Designing a nanobody against a Sphingomonadaceae DUF3168 protein

An arginine on a helix is the landmark of this site, with two phenylalanines and several more charged side chains nearby. The target is a DUF3168 domain-containing protein from Sphingomonadaceae, possibly just one domain of it.

Target sequence: MSGADVVTGSDIIGALLRGYEPLTRFVPSDRIKAGRLGTTPLPALVITMISSVDRQTLKRGRMVRRTDRISVTVRAESHRDRKFAIRLIRLACADRTGRIAGAERVSVLTAGKGPEVDGPADSFEQAQDFKVSFDEPAF

Starting nanobody, numbered sequentially along the chain: QVQLVESGGGLVQPRGSLRLSCAASGFTDNDYLLSWYRQAPGKEREMVSTIFRGGTVKNYSDSVKGRFTISRDNAKNTVYLHMNSLKPEDTAVYYCNAITSYNNPWGQGTQVTVSS

Backbone model:
Amino acid sequence: MSGADVVTGSDIIGALLRGYEPLTRFVPSDRIKAGRLGTTPLPALVITMISSVDRQTLKRGRMVRRTDRISVTVRAESHRDRKFAIRLIRLACADRTGRIAGAERVSVLTAGKGPEVDGPADSFEQAQDFKVSFDEPAF
Amino acid sequence: QVQLVESGGGLVQPRGSLRLSCAASGFTDNDYLLSWYRQAPGKEREMVSTIFRGGTVKNYSDSVKGRFTISRDNAKNTVYLHMNSLKPEDTAVYYCNAITSYNNPWGQGTQVTVSS
Repeated sequence: MSGADVVTGSDIIGALLRGYEPLTRFVPSDRIKAGRLGTTPLPALVITMISSVDRQTLKRGRMVRRTDRISVTVRAESHRDRKFAIRLIRLACADRTGRIAGAERVSVLTAGKGPEVDGPADSFEQAQDFKVSFDEPAF
Repeated sequence: QVQLVESGGGLVQPRGSLRLSCAASGFTDNDYLLSWYRQAPGKEREMVSTIFRGGTVKNYSDSVKGRFTISRDNAKNTVYLHMNSLKPEDTAVYYCNAITSYNNPWGQGTQVTVSS
């Protein structure tokens, strides 16, 4: 997040999740991870970038409209904990707009939920996907 | 809509114990998150502990871990905060707050005073 680092949809989603206090009461911020969970206590969330696509806007010429598909996977100790976590993730992220995590003209839309699956040690997992669109300076 | 009423505050000696209650009334399902907050004079309101009635989640702030225990009685729609090993720093108005399907109410608060 510092220096010349490029903001990603994962950074935007991470900022939204950590900034939504009802969610962080339920899933403490140190259990919201990028990439993998490892030995993180449950409930926990992992943020994964699924894909990224660019579209140059006609009006700006020097800006690219970027859309990232981001998956937020919950791992929880019970079905109800998982279900409630998904609800809080949606409340934190869906339909958010504006300047977020330093990115401009952000727009976040839900992009489907994955199946309810078993995780390690009989845990309960499900992913909520988002499409995160924002302006990125073209080179 | 859920309404919340706190009770059980009072004056207590250091190292003493106290139990706060947060009673919910109105229509509820099992899927609500209830948190205790506290606000000391001149300080910002801070989260103390959280419980999810619908599942297994319980969380505590670092300042109260090991001393406070959150619990629930689902039959009475009541959440308790058991406060042990109380310190003067725990003096505050304690509030409960809920996240439900319908509203996010706050209670009126109950005063806890720990004085030597």

All structures and binding outcomes here come from computer prediction, with nothing measured.

That arginine is target R25. At the start, binder S35, Y37 and N97 hydrogen-bond to it, while CDR2 covers target F26, D81 and F84. Each mutant is compared with the running best, initially this starting design.

1. F to Y at position 52 and I to K at position 99, when placed in the running best, shift predicted binding very unfavorably. Binder F52 in CDR2 lies against target F26, R80, D81 and F84, and I99 in CDR3 against target P22 and R25. Both changes add polarity to packed positions, but no reliable complex emerges to show which matters.

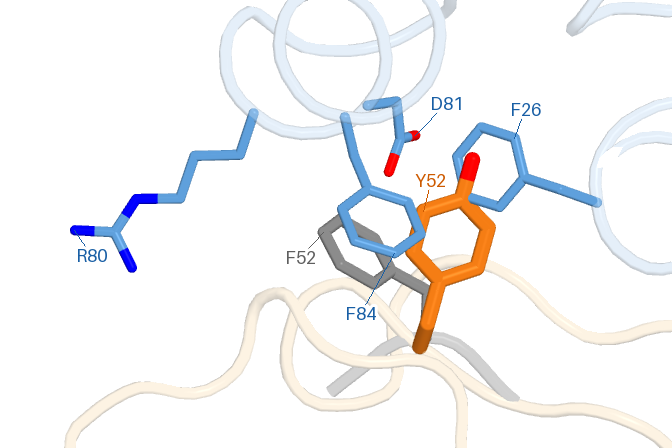
F to Y at binder position 52 near target F26, R80, D81 and F84, with the old side chain gray, the new one orange and target residues blue. The close-ups each come from a single predicted structure, whose polar contacts are dashed; the text goes by what most predictions agree on, which may be fewer bonds.

2. What is modeled here is T to L at position 56 with S to E at position 101, and it appears to impair binding severely. Binder T56 hydrogen-bonds to target E77 and D81, and S101 to target R87. Glutamate looks like a natural partner for arginine, but leucine has no hydroxyl to offer the acids. With the docking uncertain, that explanation is only an inference.

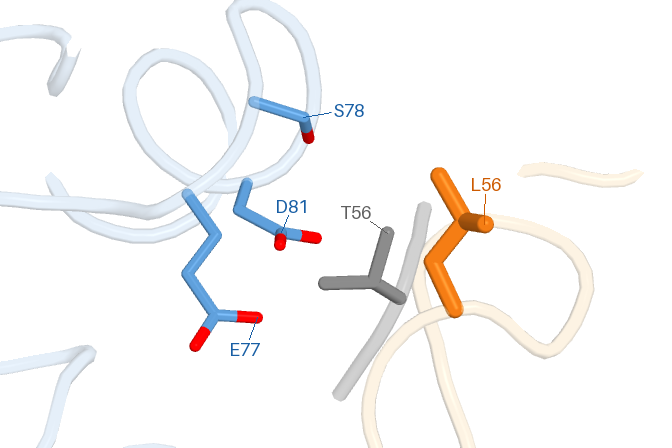
T to L at binder position 56, with target E77, S78 and D81.

3. Changing L to F at position 33 and S to G at position 101 badly compromises predicted affinity. Binder L33 in CDR1 rests on target F26 and F84, where a ring may not fit, and glycine gives up the hydroxyl that bonds to target R87. The mutant has no dependable placement.

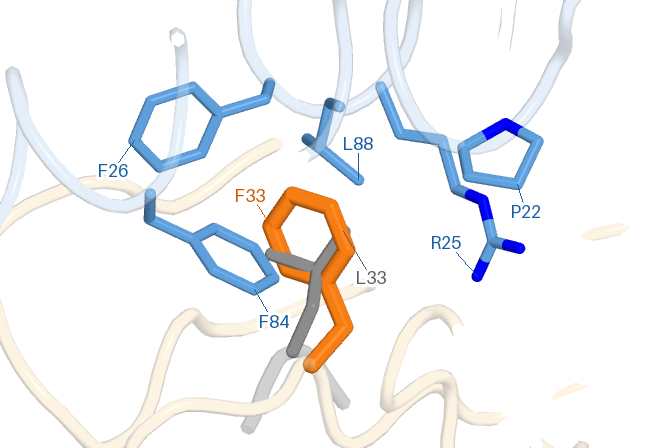
L to F at binder position 33, with target P22, R25, F26, F84 and L88.

4. The complex bearing F to Y at position 52 and V to T at position 57 is predicted to be tighter than with the running best. Binder Y52 keeps all the phenylalanine's packing partners. T57, shaped much like valine, still touches target F26 and P43 and now hydrogen-bonds to target D81 through side chain and backbone. Binder D31 also gains a salt bridge and a backbone hydrogen bond with target R87. The hydroxyl at 57 plausibly helps, though it is not tested alone. Both changes carry forward.

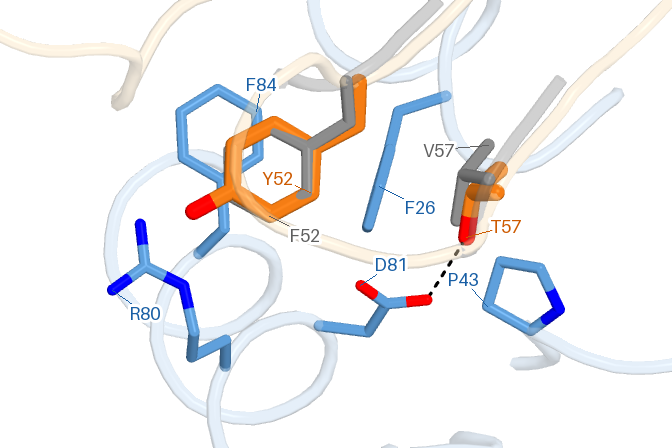
F to Y at binder position 52 and V to T at 57, with target F26, P43, R80, D81 and F84.

5. Put simply, I to K at position 99 with S to F at position 101 makes this binder stick far less tightly in the model. Binder I99 sits on target P22 and R25, while S101 now only grazes target R87. No credible complex forms, and the old contacts don't explain why.

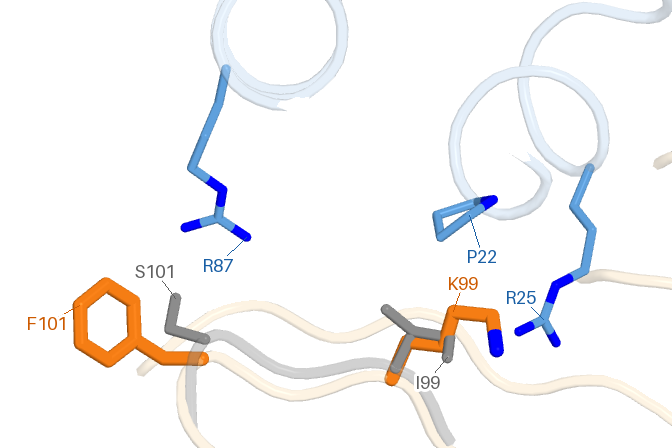
I to K at binder position 99 and S to F at 101, with target P22, R25 and R87.

6. When Y to D at position 52 and I to K at position 99 are introduced, predicted binding declines sharply. Aspartate removes the ring covering target F26 and F84 and puts a negative charge near target D81. That could explain the unresolved docking, but the simultaneous replacement of binder I99, against target P22 and R25, prevents a firm assignment.

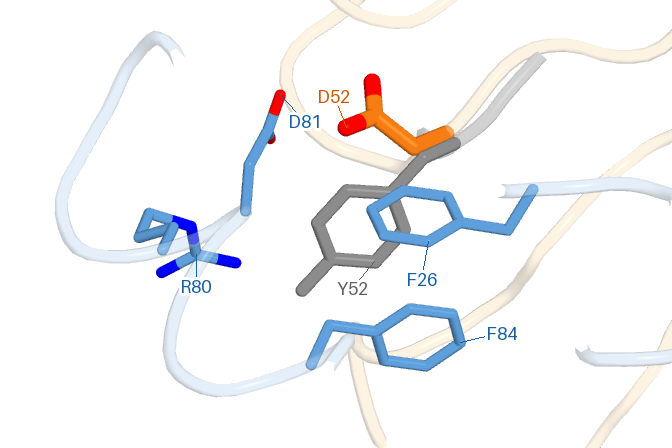
Y to D at binder position 52, with target F26, R80, D81 and F84.

7. D to T at position 31, Y to R at position 52 and I to V at position 99 together shift modeled binding very unfavorably. Threonine cannot keep binder D31's salt bridge to target R87, arginine replaces the ring on the target's phenylalanines, and valine offers less surface to target P22 and R25. Any of these could contribute, and no trustworthy arrangement is found.

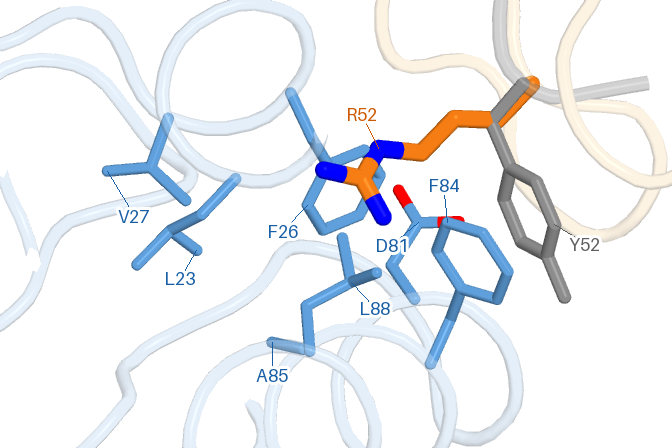
Y to R at binder position 52, with nearby target residues including F26, D81 and F84.

8. Modeling S to D at position 35 with G to M at position 54 appears to impair binding. Binder S35 hydrogen-bonds to and packs against target R25, whereas D35 hardly reaches it despite the complementary charge. M54 keeps the backbone bond to target R80 and adds packing there. Elsewhere, binder T50 loses target R25, T56 loses its bond to target E77, and D31 its backbone bond to target R87. New contacts, including binder D29 with target R87 and binder N59 with target R31, apparently don't compensate.

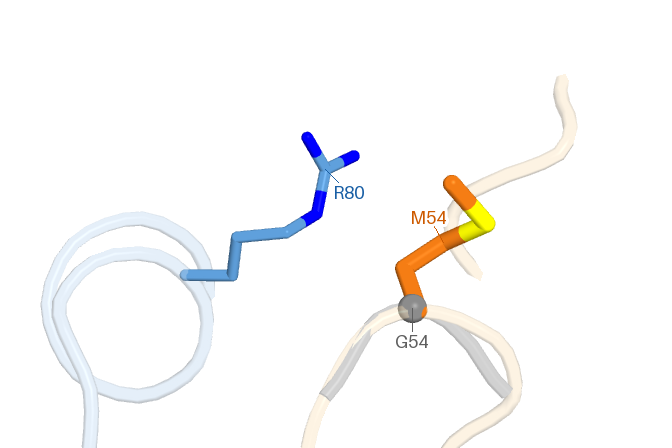
G to M at binder position 54, with target R80.

9. Changing N to D at position 59 and N to Y at position 97 heavily compromises computed affinity. Binder N59 hydrogen-bonds to the backbone of target R25 and F26, and N97 bonds to target R25. Aspartate lacks the amide's hydrogen-bond donor, and tyrosine may crowd the arginine. The model cannot place this mutant with confidence.

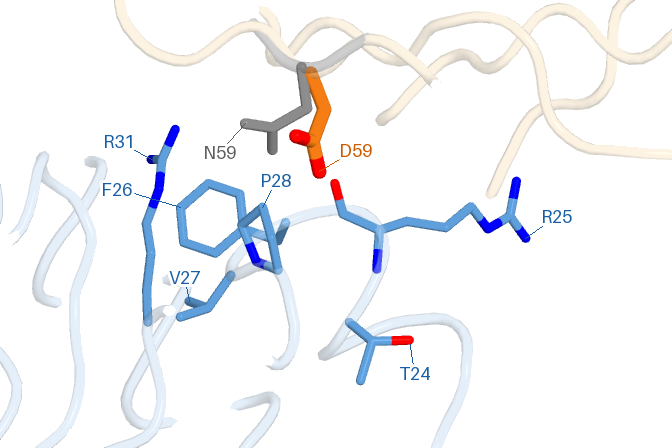
N to D at binder position 59, with nearby target residues including R25, F26 and P28.

10. With R to M at position 53, S to F at position 101 and Y to D at position 102, the modeled complex is likely tighter. Where serine barely reached target R87, binder F101 packs against target F84, R87 and L91, although binder D31 loses its backbone bond to that arginine. Positions 53 and 102 make no consistent contact before or after. The new packing is an appealing explanation, but F101 also appears in mutant 5, so its partners evidently matter. All three changes are kept.

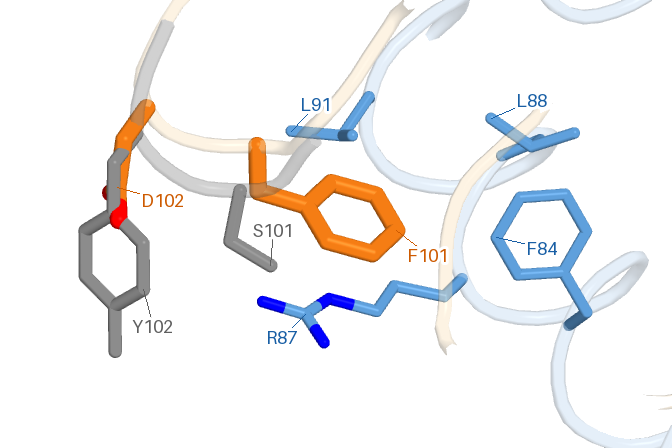
S to F at binder position 101 and Y to D at 102, with target F84, R87, L88 and L91.

11. Put simply, N to D at position 30 with I to K at position 99 is predicted to make the binder stick more tightly. Binder N30 only brushes target R80, but D30 forms a salt bridge with it. Binder D31 also bridges to that arginine, and Y52 hydrogen-bonds to it. K99 keeps the packing on target P22 but loses R25. Since K99 also features in mutants 1, 5 and 6, its effect seems to depend on context, and the R80 network is the likelier source of the gain. Both changes join the running best.

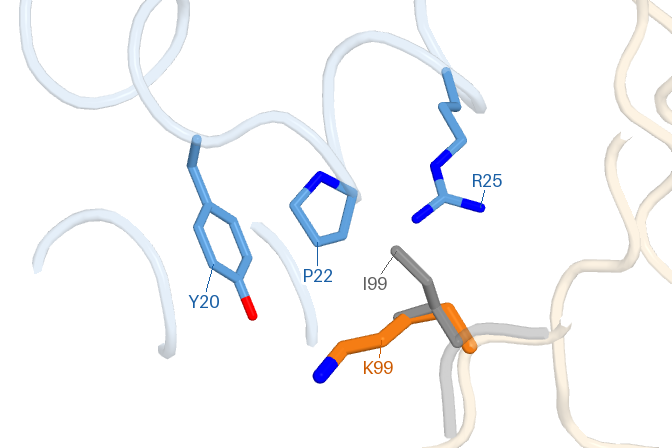
I to K at binder position 99, with target Y20, P22 and R25.

12. When L to V at position 33 and T to I at position 57 are introduced, predicted binding drops steeply. Binder L33 now spans target P22, F26 and F84, which valine may be too short to do. Isoleucine removes the hydroxyl that binder T57 offers target D81. No convincing complex remains to inspect.

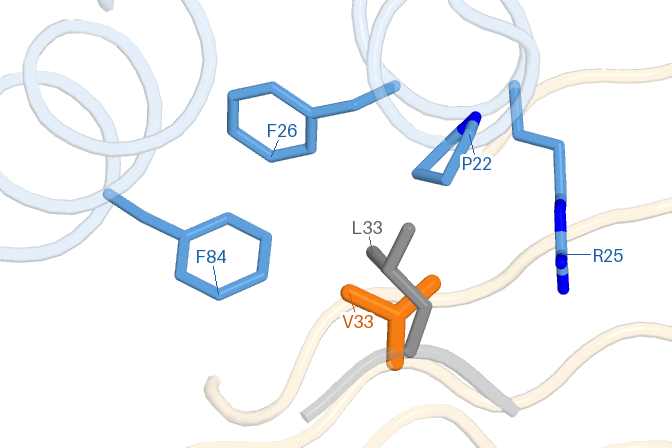
L to V at binder position 33, with target P22, R25, F26 and F84.

13. T to Y at position 50 and N to S at position 59 shift computed binding strongly for the worse. Binder T50 nestles against target R25, perhaps leaving no room for a ring. Serine may fall short of the target R25 and F26 backbone that binder N59 bonds to. The docking is too uncertain to confirm either idea.

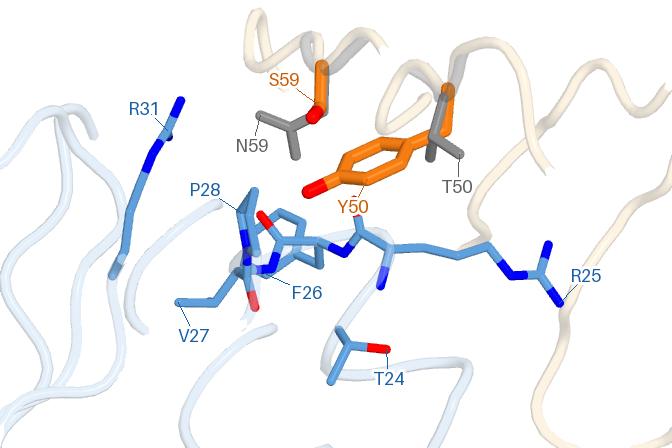
T to Y at binder position 50 and N to S at 59, with nearby target residues including R25, F26 and P28.

14. What is modeled next is G to A at position 54 with T to I at position 57, and it appears to impair binding greatly, leaving no reliable placement. Binder G54 bonds to target R80 through its backbone, which even methionine preserves in mutant 8. Suspicion therefore leans toward isoleucine, which is bulkier than threonine and lacks its hydroxyl for target D81.

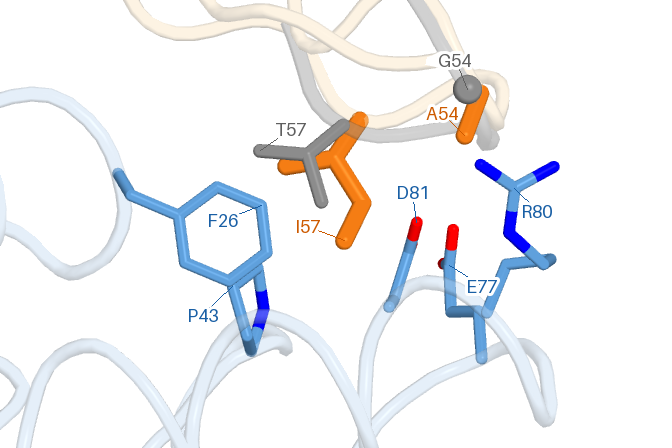
G to A at binder position 54 and T to I at 57, with target F26, P43, E77, R80 and D81.

15. Changing G to K at position 54 and G to S at position 55 severely compromises predicted affinity. Lysine brings positive charge to the position that bonds to target R80. Binder G55 just skims target S78, R80 and D81, so it may matter more for loop shape. The mutant's position on the target is unresolved.

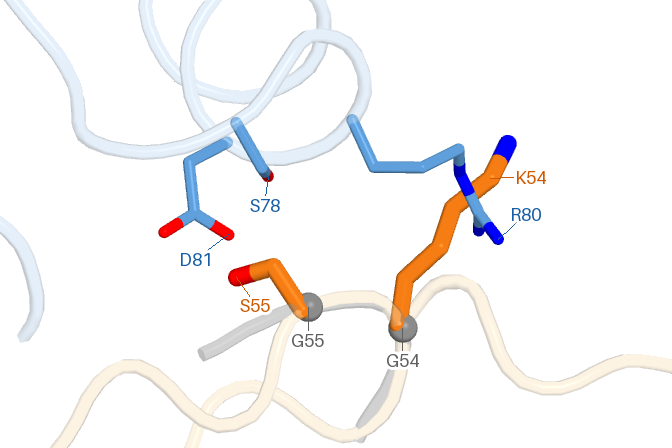
G to K at binder position 54 and G to S at 55, with target S78, R80 and D81.

16. The complex bearing G to P at position 55 and N to T at position 104 is expected to be much looser, and has no dependable structure. Binder G55 has little contact with the target, and N104 in CDR3 only grazes target R25, so lost contacts explain little. Proline may distort the CDR2 turn.

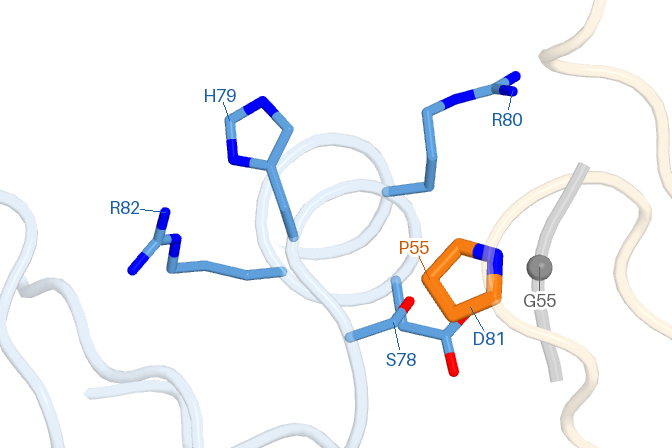
G to P at binder position 55, with nearby target residues including S78, R80 and D81.

The best design overall is mutant 11, which also carries the changes from mutants 4 and 10. It has a confidently modeled interface and is predicted to bind far better than the start.

Final sequence: QVQLVESGGGLVQPRGSLRLSCAASGFTDDDYLLSWYRQAPGKEREMVSTIYMGGTTKNYSDSVKGRFTISRDNAKNTVYLHMNSLKPEDTAVYYCNAKTFDNNPWGQGTQVTVSS

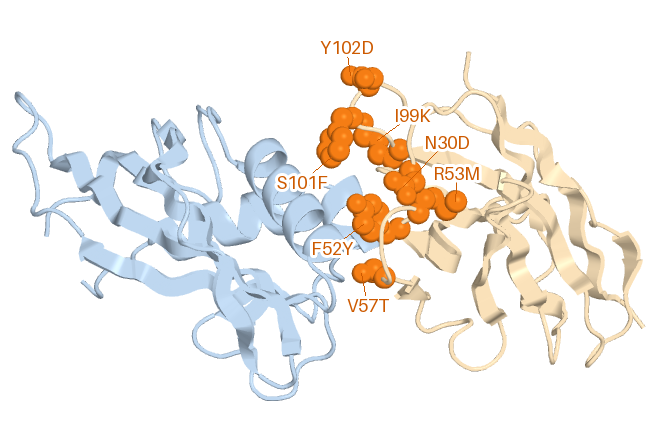
The whole final complex, with the target pale blue, the binder pale orange and side chains that differ from the start as orange spheres.

So what does this target want? The predictions favor neutral hydrogen-bonding partners around target R25: binder S35, Y37 and N97, with T50 packed alongside and N59 holding the target backbone. On target F26 and F84 they favor leucine at binder position 33 and an aromatic ring at 52, with F101 extending the packing to target R87 and L91. They also favor acids at binder positions 30 and 31 for target R80, and threonines at 56 and 57 for target E77 and D81.

They lean against resizing binder L33, putting charge at 52, adding bulk at 50 or 97, replacing N59, losing the hydroxyls at 56 and 57, or replacing the glycines at 54 and 55. Every mutant carries several changes, so these preferences are inferences, and K99 and F101 show how differently the same change can fare in another combination.